# Reshaping a minibinder against AmmeMemoRadiSam system protein A

The binder covered a patch of bacterial AmmeMemoRadiSam system protein A where an exposed strand edge lay among hydrophobic side chains, bordered by helices and loops carrying both kinds of charge. All structures and binding outcomes here were computed, and none came from an assay.

Target sequence: MSQAPEKPLQAQSPISSNALTEAGEFSPEERRILLTLAHDSIQSTLEKREISLLAPTPHLAEPRGAFTTLYRRRQLRGCVGYVLPVASLYRTVAETARAAAFEDTRFLALSSEEAPELEIHLSILSLPRPITPPEIEIGRHGLVISLGLRRGLLLPQVPAEYGWDRITFLEQTCRKAGLPLDAWKSGATLEGFTAEVFRDPELI

Starting binder, 77 residues: EPLTEEEKEVLKNVNLMYKKGDKKILVLPTKDGTFNALEVDEKKKKRKLKLGLSDKELKEIIKKELGDKNYKLFFFI

Structure prediction before any mutation:
Amino acid sequence: MSQAPEKPLQAQSPISSNALTEAGEFSPEERRILLTLAHDSIQSTLEKREISLLAPTPHLAEPRGAFTTLYRRRQLRGCVGYVLPVASLYRTVAETARAAAFEDTRFLALSSEEAPELEIHLSILSLPRPITPPEIEIGRHGLVISLGLRRGLLLPQVPAEYGWDRITFLEQTCRKAGLPLDAWKSGATLEGFTAEVFRDPELI
Amino acid sequence: EPLTEEEKEVLKNVNLMYKKGDKKILVLPTKDGTFNALEVDEKKKKRKLKLGLSDKELKEIIKKELGDKNYKLFFFI
């Protein structure tokens, strides 16, 4: 066995749910299935065509939160999701793809001319769990802050993209919820999650 | 069918959407600790804007329009 490191950690390891090797919960085939579904969910809506929401495997039937992010011409075109794992991942991807395309009110509903230009990114969430501020890892954790009906969420990539430290990340998540910037210190519920992110293949 | 300026403000800055079937409630928290909400009934093609809602008032609207359960809460990022 070569000692040359791959990007993932050595030994990768004892036996994992992914046989023998690599990082991530979802196989290349599962990623392709979900990305194809996201595109078809959008296209079927434009065509007024129905699609099956029955997950093709038990793994993709597991309830999970997810976000669909749409880019067009390298710019944000929509980003919508839900956190609570109340529907199968497969249904969640289909629903969040539609919502990002047609119900993200920062943008007009997606047109048929835009659909071929979309680059779709999927963020598949772990179950949110209570997290303390020292446990937060920039670039790994997303946050949900809640107080009553005031709720805010930021995805794991956000603080890394802006160069935020933990305190700034907490403050901005409070701001997203419509809360005072220091609400994370007391009164609000703080949860952390991770996300596996995958995207459409690069075009050549 | 034209959007008012107040409706545009909610749509531009929406935080959360409660949704069940053809009904949805788009919600924006305000600086003074209240909510502005846009209720949408897509089947009836009606919209209704509510301003300055307390937590209790927003809960009552959600219950009245969507019921006690089986609605989904979407986050806008």
């Amino acid at each position: 066995m070569s000692q040359a490191p791959e990007k993932p950690l050595q030994a990768q390891s004892p036996i994992s749910s992914n046989a023998l090797t690599e990082a991530g919960e979802f196989s290349p085939e599962e990623r392709r299935i979900l990305l194809t579904l996201a595109h078809d969910s959008i296209q079927s809506t434009l065509e007024k065509r129905e699609i099956s929401l029955l997950a093709p495997t038990p793994h993709l039937a597991e309830p999970r939160g997810a976000f669909t992010t749409l880019y067009r011409r390298r710019q944000l075109r929509g980003c919508v999701g839900y956190v609570l794992p109340v529907a199968s991942l497969y249904r969640t991807v289909a629903e969040t793809a539609r919502a990002a395309a047609f119900e993200d009110t920062r943008f007009l509903a997606l047109s048929s001319e835009e659909a071929p230009e979309l680059e779709i990114h999927l963020s598949i969430l772990s179950l949110p769990r209570p997290i303390t501020p020292p446990e937060i890892e920039i670039g790994r954790h997303g946050l949900v802050i809640s107080l009553g009906l005031r709720r805010g969420l930021l995805l794991p990539q956000v603080p890394a993209e802006y160069g935020w430290d933990r305190i700034t990340f907490l403050e901005q998540t409070c701001r997203k919820a419509g809360l005072p910037l220091d609400a994370w210190k007391s009164g609000a519920t703080l949860e952390g999650f991770t996300a596996e992110v995958f995207r459409d293949p690069e075009l050549i | 069918e034209p959007l008012t300026e107040e409706e545009k403000e909610v749509l531009k800055n929406v935080n959360l959407m409660y949704k069940k079937g053809d009904k949805k409630i788009l919600v924006l928290p305000t600086k003074d600790g209240t909510f502005n909400a846009l209720e949408v009934d897509e089947k009836k093609k009606k919209r209704k804007l509510k301003l300055g809602l307390s937590d209790k008032e927003l809960k009552e609207i959600i219950k009245k329009e969507l019921g006690d359960k089986n609605y989904k809460l979407f986050f806008f990022i």

Each mutant was built on the running best, initially this starting design, and compared with it. Swapped residues always belong to the binder.

## Mutant 1: p.Met17Asn + p.Asp55Ile + p.Lys72Val

Met17 had rested against target Glu103, while Asp55 and Lys72 formed salt bridges with target Arg150 and Glu95. The swaps were computed to be strongly unfavorable. No reliable pose emerged, so lost packing and charge pairing remained only a plausible explanation.

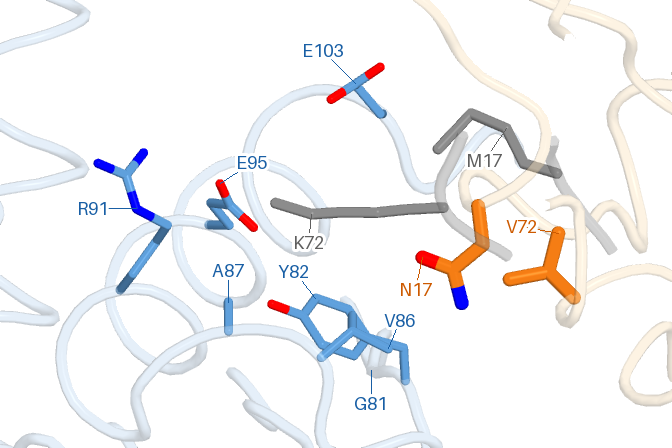
Swaps p.Lys72Val + p.Met17Asn overlaid on the earlier pose near target Tyr82, Glu95 and Glu103, with old side chains gray, new ones orange and target residues blue. Each close-up shows one of several predicted models, with close polar atoms joined by dashes; a bond that most other predictions lack is treated as absent in the text.

## Mutant 2: p.Lys59Gly + p.Phe74His + p.Ile77Tyr

Lys59 had touched target Leu149, Phe74 covered target Val80, Tyr82 and Ala99, and terminal Ile77 met target Phe67, Cys79 and Leu153. The modelled interface deteriorated. Glycine barely reached its partner, histidine lost target Ala99, and tyrosine traded target Phe67 and Leu153 for Leu155 and Val158, suggesting poorer hydrophobic packing overall.

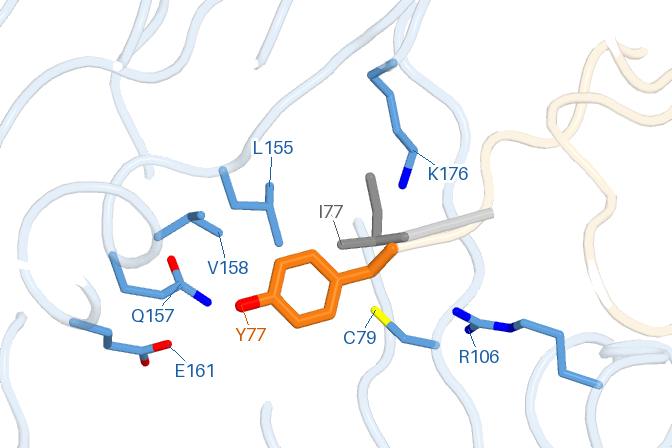
Swap p.Ile77Tyr beside target Cys79, Leu155 and Val158.

## Mutant 3: p.Val14Pro + p.Lys59Leu + p.Ile77Gln

Loop residue Val14 had grazed target Thr105, helical Lys59 met target Leu149, and Ile77 lay against target Phe67, Cys79 and Leu153. The modelled interface improved, making this the running best. Pro14 reached target Arg106, while Leu59 made little contact. Gln77 hydrogen-bonded to the backbone of target Leu153 and Leu155, which isoleucine's side chain cannot do and which probably contributed.

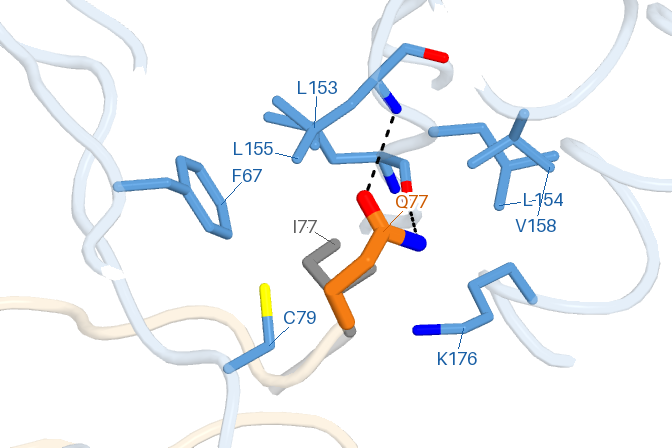
Swap p.Ile77Gln among target Phe67, Cys79, Leu153 and Leu155.

## Mutant 4: p.Lys12Glu + p.Gly33Ser + p.Lys72Val

Lys12 had brushed target Arg106, Gly33's backbone hydrogen-bonded to target Arg150, and Lys72 spanned target Tyr82, Val86 and Glu95. Predicted binding hardly changed, and the running best stayed. The hydrogen bond and the salt bridge to target Glu95 both disappeared, so neither seemed essential.

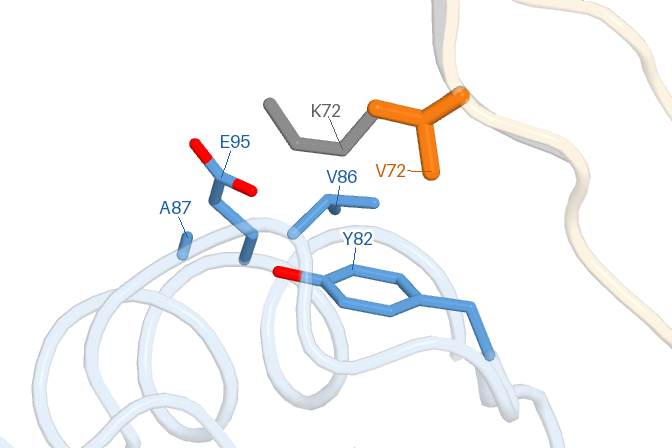
Swap p.Lys72Val near target Tyr82, Val86 and Glu95.

## Mutant 5: p.Met17Lys + p.Phe35Gln + p.Leu73Glu

These strand residues had contacted the target's Glu103 (Met17), Leu149 and Arg150 (Phe35), and Arg151 (Leu73). Their replacement was expected to hurt badly. The binder could not be placed reliably, perhaps because three nonpolar packing surfaces had turned polar together.

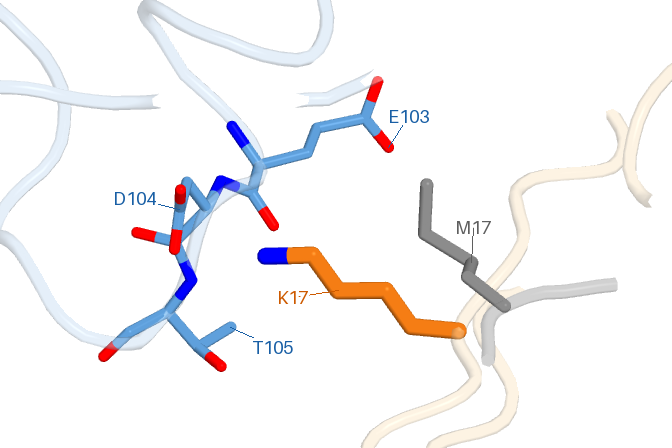
Swap p.Met17Lys overlaid on the earlier pose near target Glu103.

## Mutant 6: p.Phe74Asp + p.Phe75Lys + p.Gln77Met

Phe74 and Phe75, on the binder's last strand, had covered a target patch including Phe67, Val80, Tyr82 and Leu153, with Gln77 bonding to backbone nearby. This set was computed to be highly unfavorable and gave no dependable pose. Burying two charges on that greasy patch would probably be costly, and methionine lacks glutamine's amide.

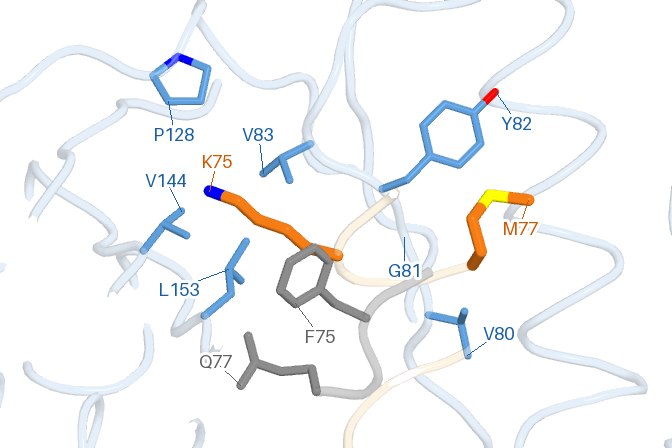
Swaps p.Gln77Met + p.Phe75Lys overlaid on the earlier pose, with target Gly81, Val83 and Leu153.

## Mutant 7: p.Lys72Ser + p.Phe74Leu + p.Phe75Tyr

Lys72 had paired with target Glu95, and the phenylalanines covered the hydrophobic patch. The swaps were computed to be neutral and were not kept. Ser72 lost the salt bridge, but Leu74 still met target Val80 and Tyr82, and Tyr75 retained backbone pairing with target Gly81. Similar chemistry apparently sufficed on the patch.

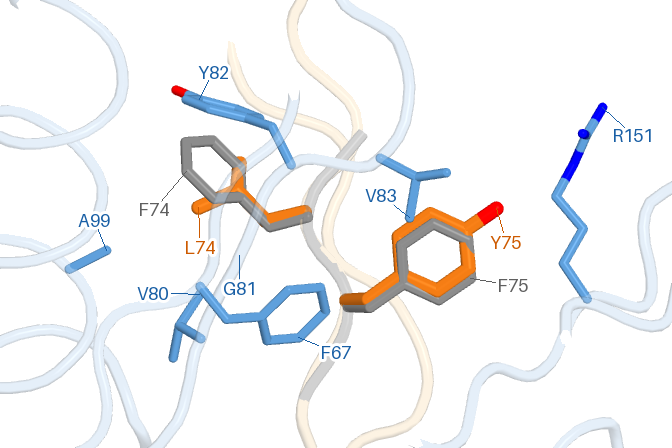
Swaps p.Phe75Tyr + p.Phe74Leu against target Phe67, Val80 and Tyr82.

## Mutant 8: p.Lys19Arg + p.Lys24Gln + p.Phe35Met

Both lysines had formed salt bridges with target Glu103, and Phe35 leaned on target Leu149 and Arg150. The modelled interface held level, leaving the running best unchanged. Gln24 lost its bridge, but Arg19 kept one and Met35 preserved the ring's partners, which may have been enough.

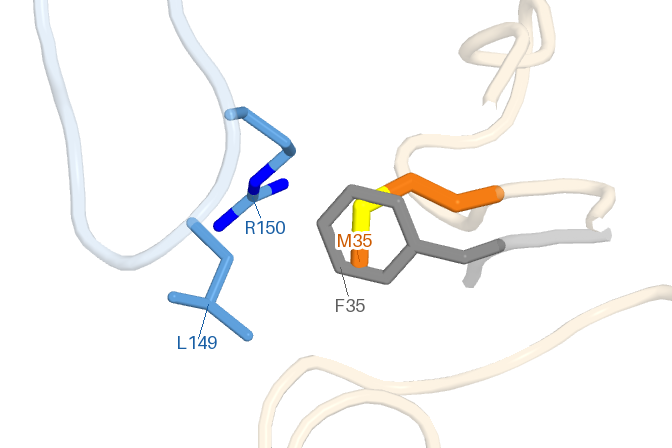
Swap p.Phe35Met beside target Leu149 and Arg150.

## Mutant 9: p.Tyr18Val + p.Phe75Trp + p.Gln77Tyr

Tyr18 had skimmed target Leu149, while Phe75 and Gln77 both engaged target Phe67 and Leu153. The modelled interface deteriorated sharply. Val18 made no lasting contact, Trp75 lost target Gly152 and Leu153, and Tyr77 lacked glutamine's hydrogen bonds. The larger rings probably fitted poorly.

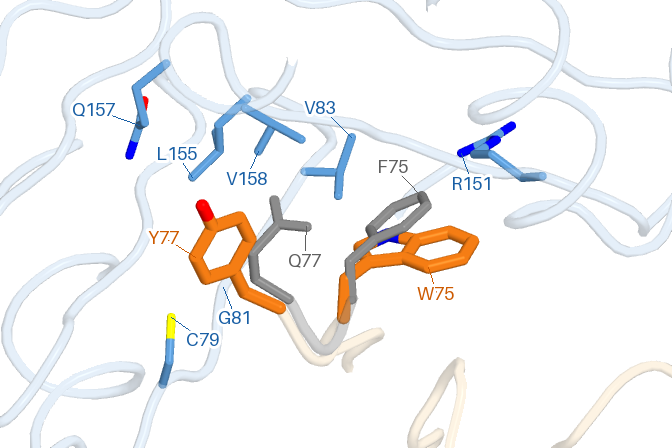
Swaps p.Gln77Tyr + p.Phe75Trp near target Cys79, Val83 and Leu155.

## Mutant 10: p.Pro14Gln + p.Lys19Pro + p.Leu58Arg

The original residues had contacted target Arg106, Glu103 and Leu149, respectively. Replacing them was computed to be very unfavorable, and no trustworthy pose remained. Proline may have disrupted the binder's first strand, while arginine put charge at a hydrophobic contact.

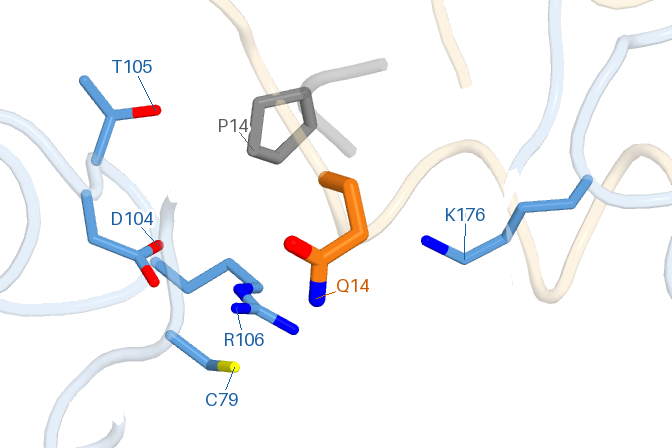
Swap p.Pro14Gln overlaid on the earlier pose near target Thr105 and Arg106.

## Mutant 11: p.Lys12Met + p.Leu16Tyr + p.Leu73Lys

Lys12 had scarcely reached target Arg106, and both leucines lay against target Arg151. The combination was expected to hurt. Met12 gained packing against that Arg106 and Tyr16 bonded to target Leu149's backbone, but Lys73 sat near target Arg151, where repulsion and lost packing may have outweighed those gains.

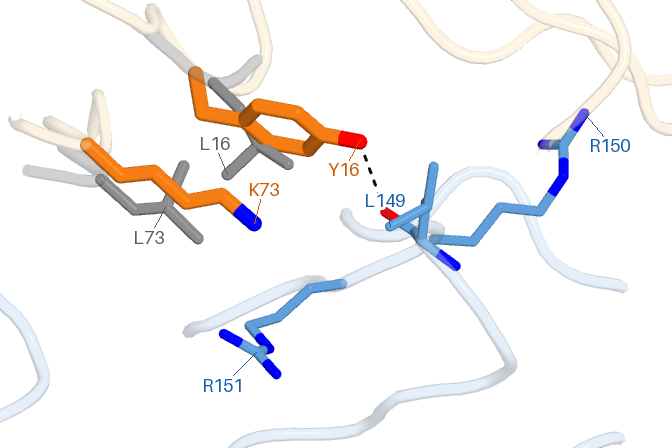
Swaps p.Leu73Lys + p.Leu16Tyr around target Leu149 and Arg151.

## Mutant 12: p.Leu26Tyr + p.Pro29Ile + p.Thr30Lys

On the binder's second strand, Leu26 had grazed target Thr105, Pro29 touched target Gly178, and Thr30 had no steady partner. These swaps were computed to be favorable and entered the running best. Tyr26 met target Thr105 and hydrogen-bonded to target Glu103's backbone, while Ile29 settled against target Arg150 and Ala177. Lys30 barely reached the target, making the other two the likelier contributors.

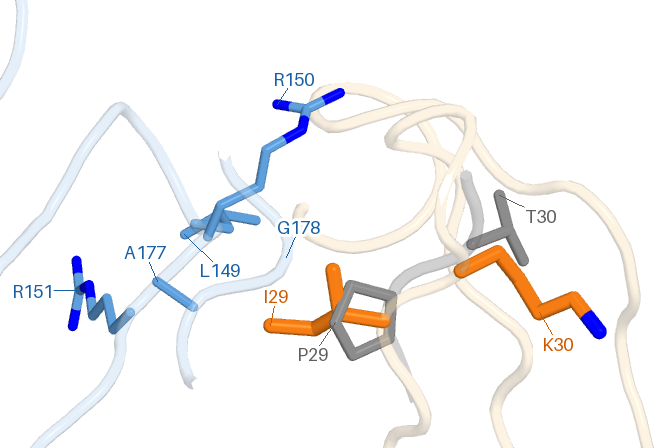
Swaps p.Pro29Ile + p.Thr30Lys near target Arg150, Ala177 and Gly178.

## Mutant 13: p.Tyr26Ser + p.Asp55Phe + p.Phe75Ile

Tyr26 and Asp55 had bonded to the target backbone at Glu103 and Leu149, and Phe75 nestled against target Phe67 and Leu153. The modelled interface deteriorated severely, leaving no credible pose. Losing two hydrogen bonds and a central ring was a possible cause.

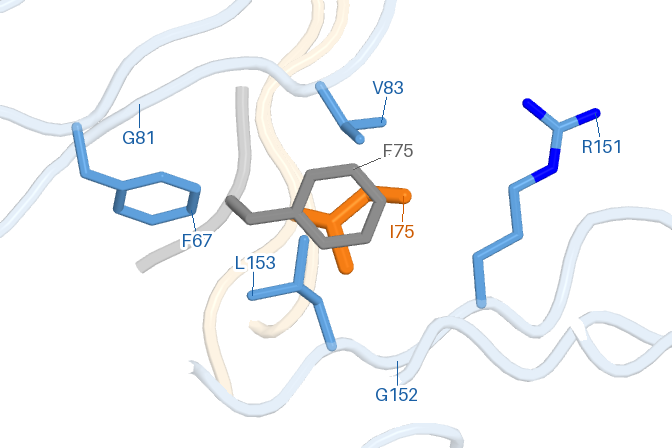
Swap p.Phe75Ile overlaid on the earlier pose near target Phe67 and Leu153.

## Mutant 14: p.Tyr26Met + p.Ile29Thr + p.Phe35Val

Tyr26 had engaged target Glu103 and Thr105, while Ile29 and Phe35 shared target Arg150. This mutant was computed to be unfavorable. Met26 lost the hydrogen bond, Thr29 exchanged target Ala177 for Gly178, and Val35 hardly reached the surface. The smaller side chains probably covered it less well.

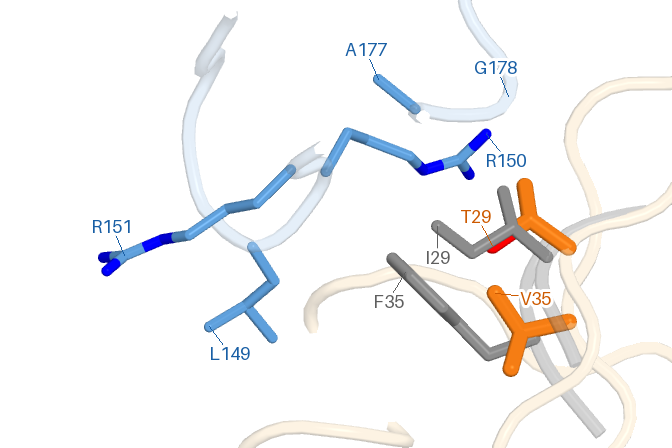
Swaps p.Ile29Thr + p.Phe35Val beside target Leu149, Arg150 and Gly178.

## Mutant 15: p.Leu16Ala + p.Phe35Met + p.Leu58Val

All three residues had pressed against the target stretch from Leu149 to Arg151. Trimming them was expected to hurt. Ala16 lost contact, and Met35 and binder Asp55 released target Leu149, although Val58 still touched it. Since Met35 had been tolerated in mutant 8, the shortened leucines seemed more suspect.

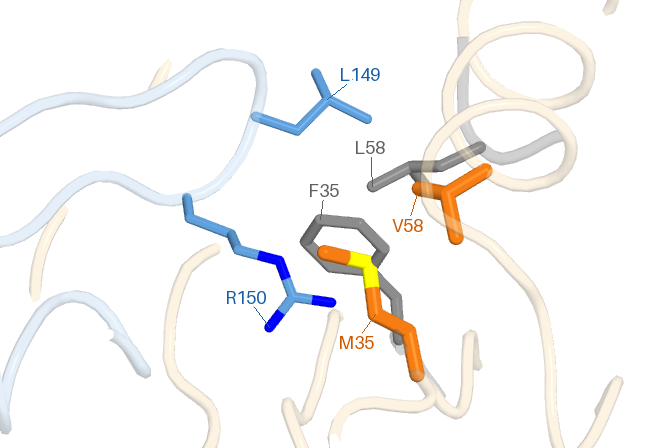
Swaps p.Phe35Met + p.Leu58Val near target Leu149 and Arg150.

## Mutant 16: p.Leu16Ile + p.Lys19Leu + p.Phe75Glu

Leu16 had touched target Arg151, Lys19 paired with target Glu103, and Phe75 occupied the hydrophobic patch. The swaps were expected to hurt greatly, and no convincing pose was found. As in mutant 6, charge at binder position 75 was a likely problem, here compounded by removing a salt bridge.

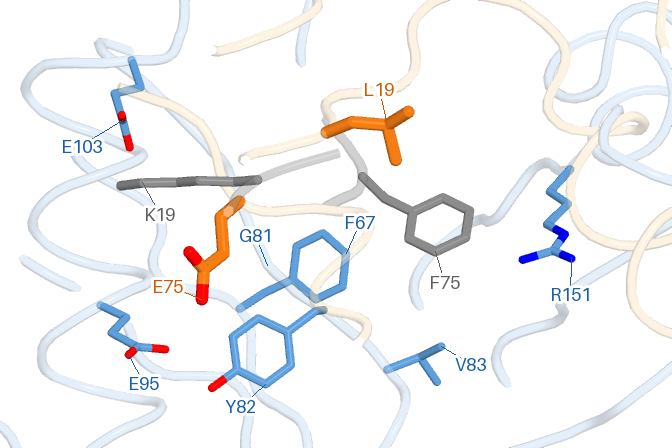
Swaps p.Phe75Glu + p.Lys19Leu overlaid on the earlier pose near target Phe67, Glu103 and Arg151.

## Mutant 17: p.Lys12Phe + p.Leu73Asn + p.Phe76Val

Lys12 had brushed target Arg106, Leu73 met target Arg151, and Phe76 rested on target Val80 and Asp104, its backbone bonded to target Lys176. The modelled interface deteriorated greatly. Phe12 remained peripheral and Asn73 hydrogen-bonded to target Arg151, but Val76 kept only glancing contacts, plausibly the main loss.

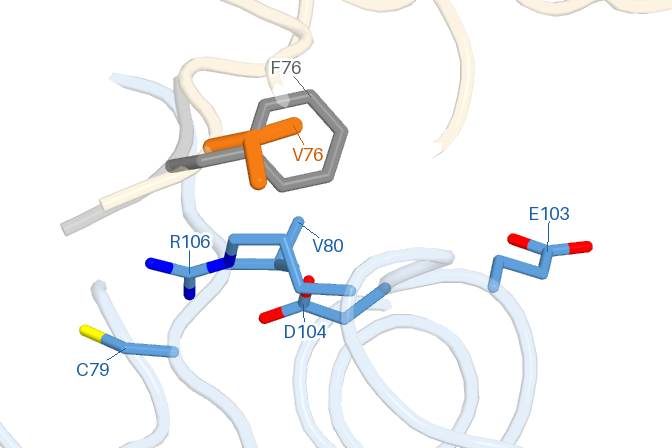
Swap p.Phe76Val near target Val80, Asp104 and Arg106.

## The resulting design and what the target wants

The best design overall was mutant 12, carrying p.Val14Pro + p.Leu26Tyr + p.Pro29Ile + p.Thr30Lys + p.Lys59Leu + p.Ile77Gln.

Final sequence: EPLTEEEKEVLKNPNLMYKKGDKKIYVLIKKDGTFNALEVDEKKKKRKLKLGLSDKELLEIIKKELGDKNYKLFFFQ

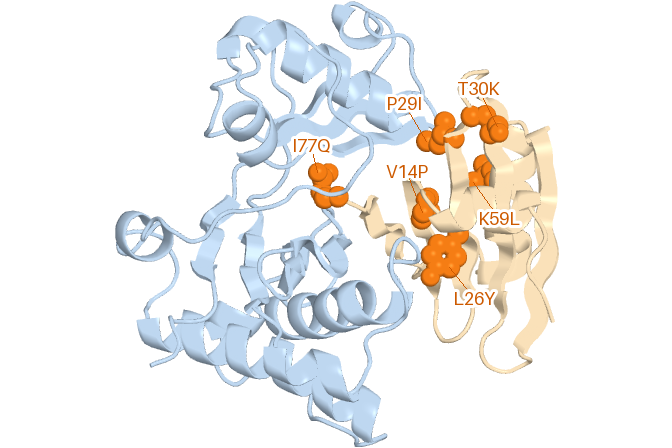
The final complex, with the target pale blue, the binder pale orange and side chains differing from the start as orange spheres.

Because swaps came in threes, preferences at single positions remain inferences. The predictions favored a binder whose last strand and terminus paired with target Gly81 and Cys79. Along it they favored phenylalanine or leucine at 74, phenylalanine or tyrosine at 75, phenylalanine at 76, and glutamine at 77 to reach the target backbone.

Around that core, they favored substantial nonpolar side chains at binder positions 16, 29, 35, 58 and 73, against target Leu149 to Arg151. Target Glu103 appeared best served by binder Met17, a positive charge at 19 and a hydrogen-bonding tyrosine at 26, whereas the salt bridge from binder Lys72 seemed dispensable. The predictions argued against charges at binder positions 73 to 75, tryptophan at 75, tyrosine at 77, proline at 19, and small side chains at 16, 35 or 76.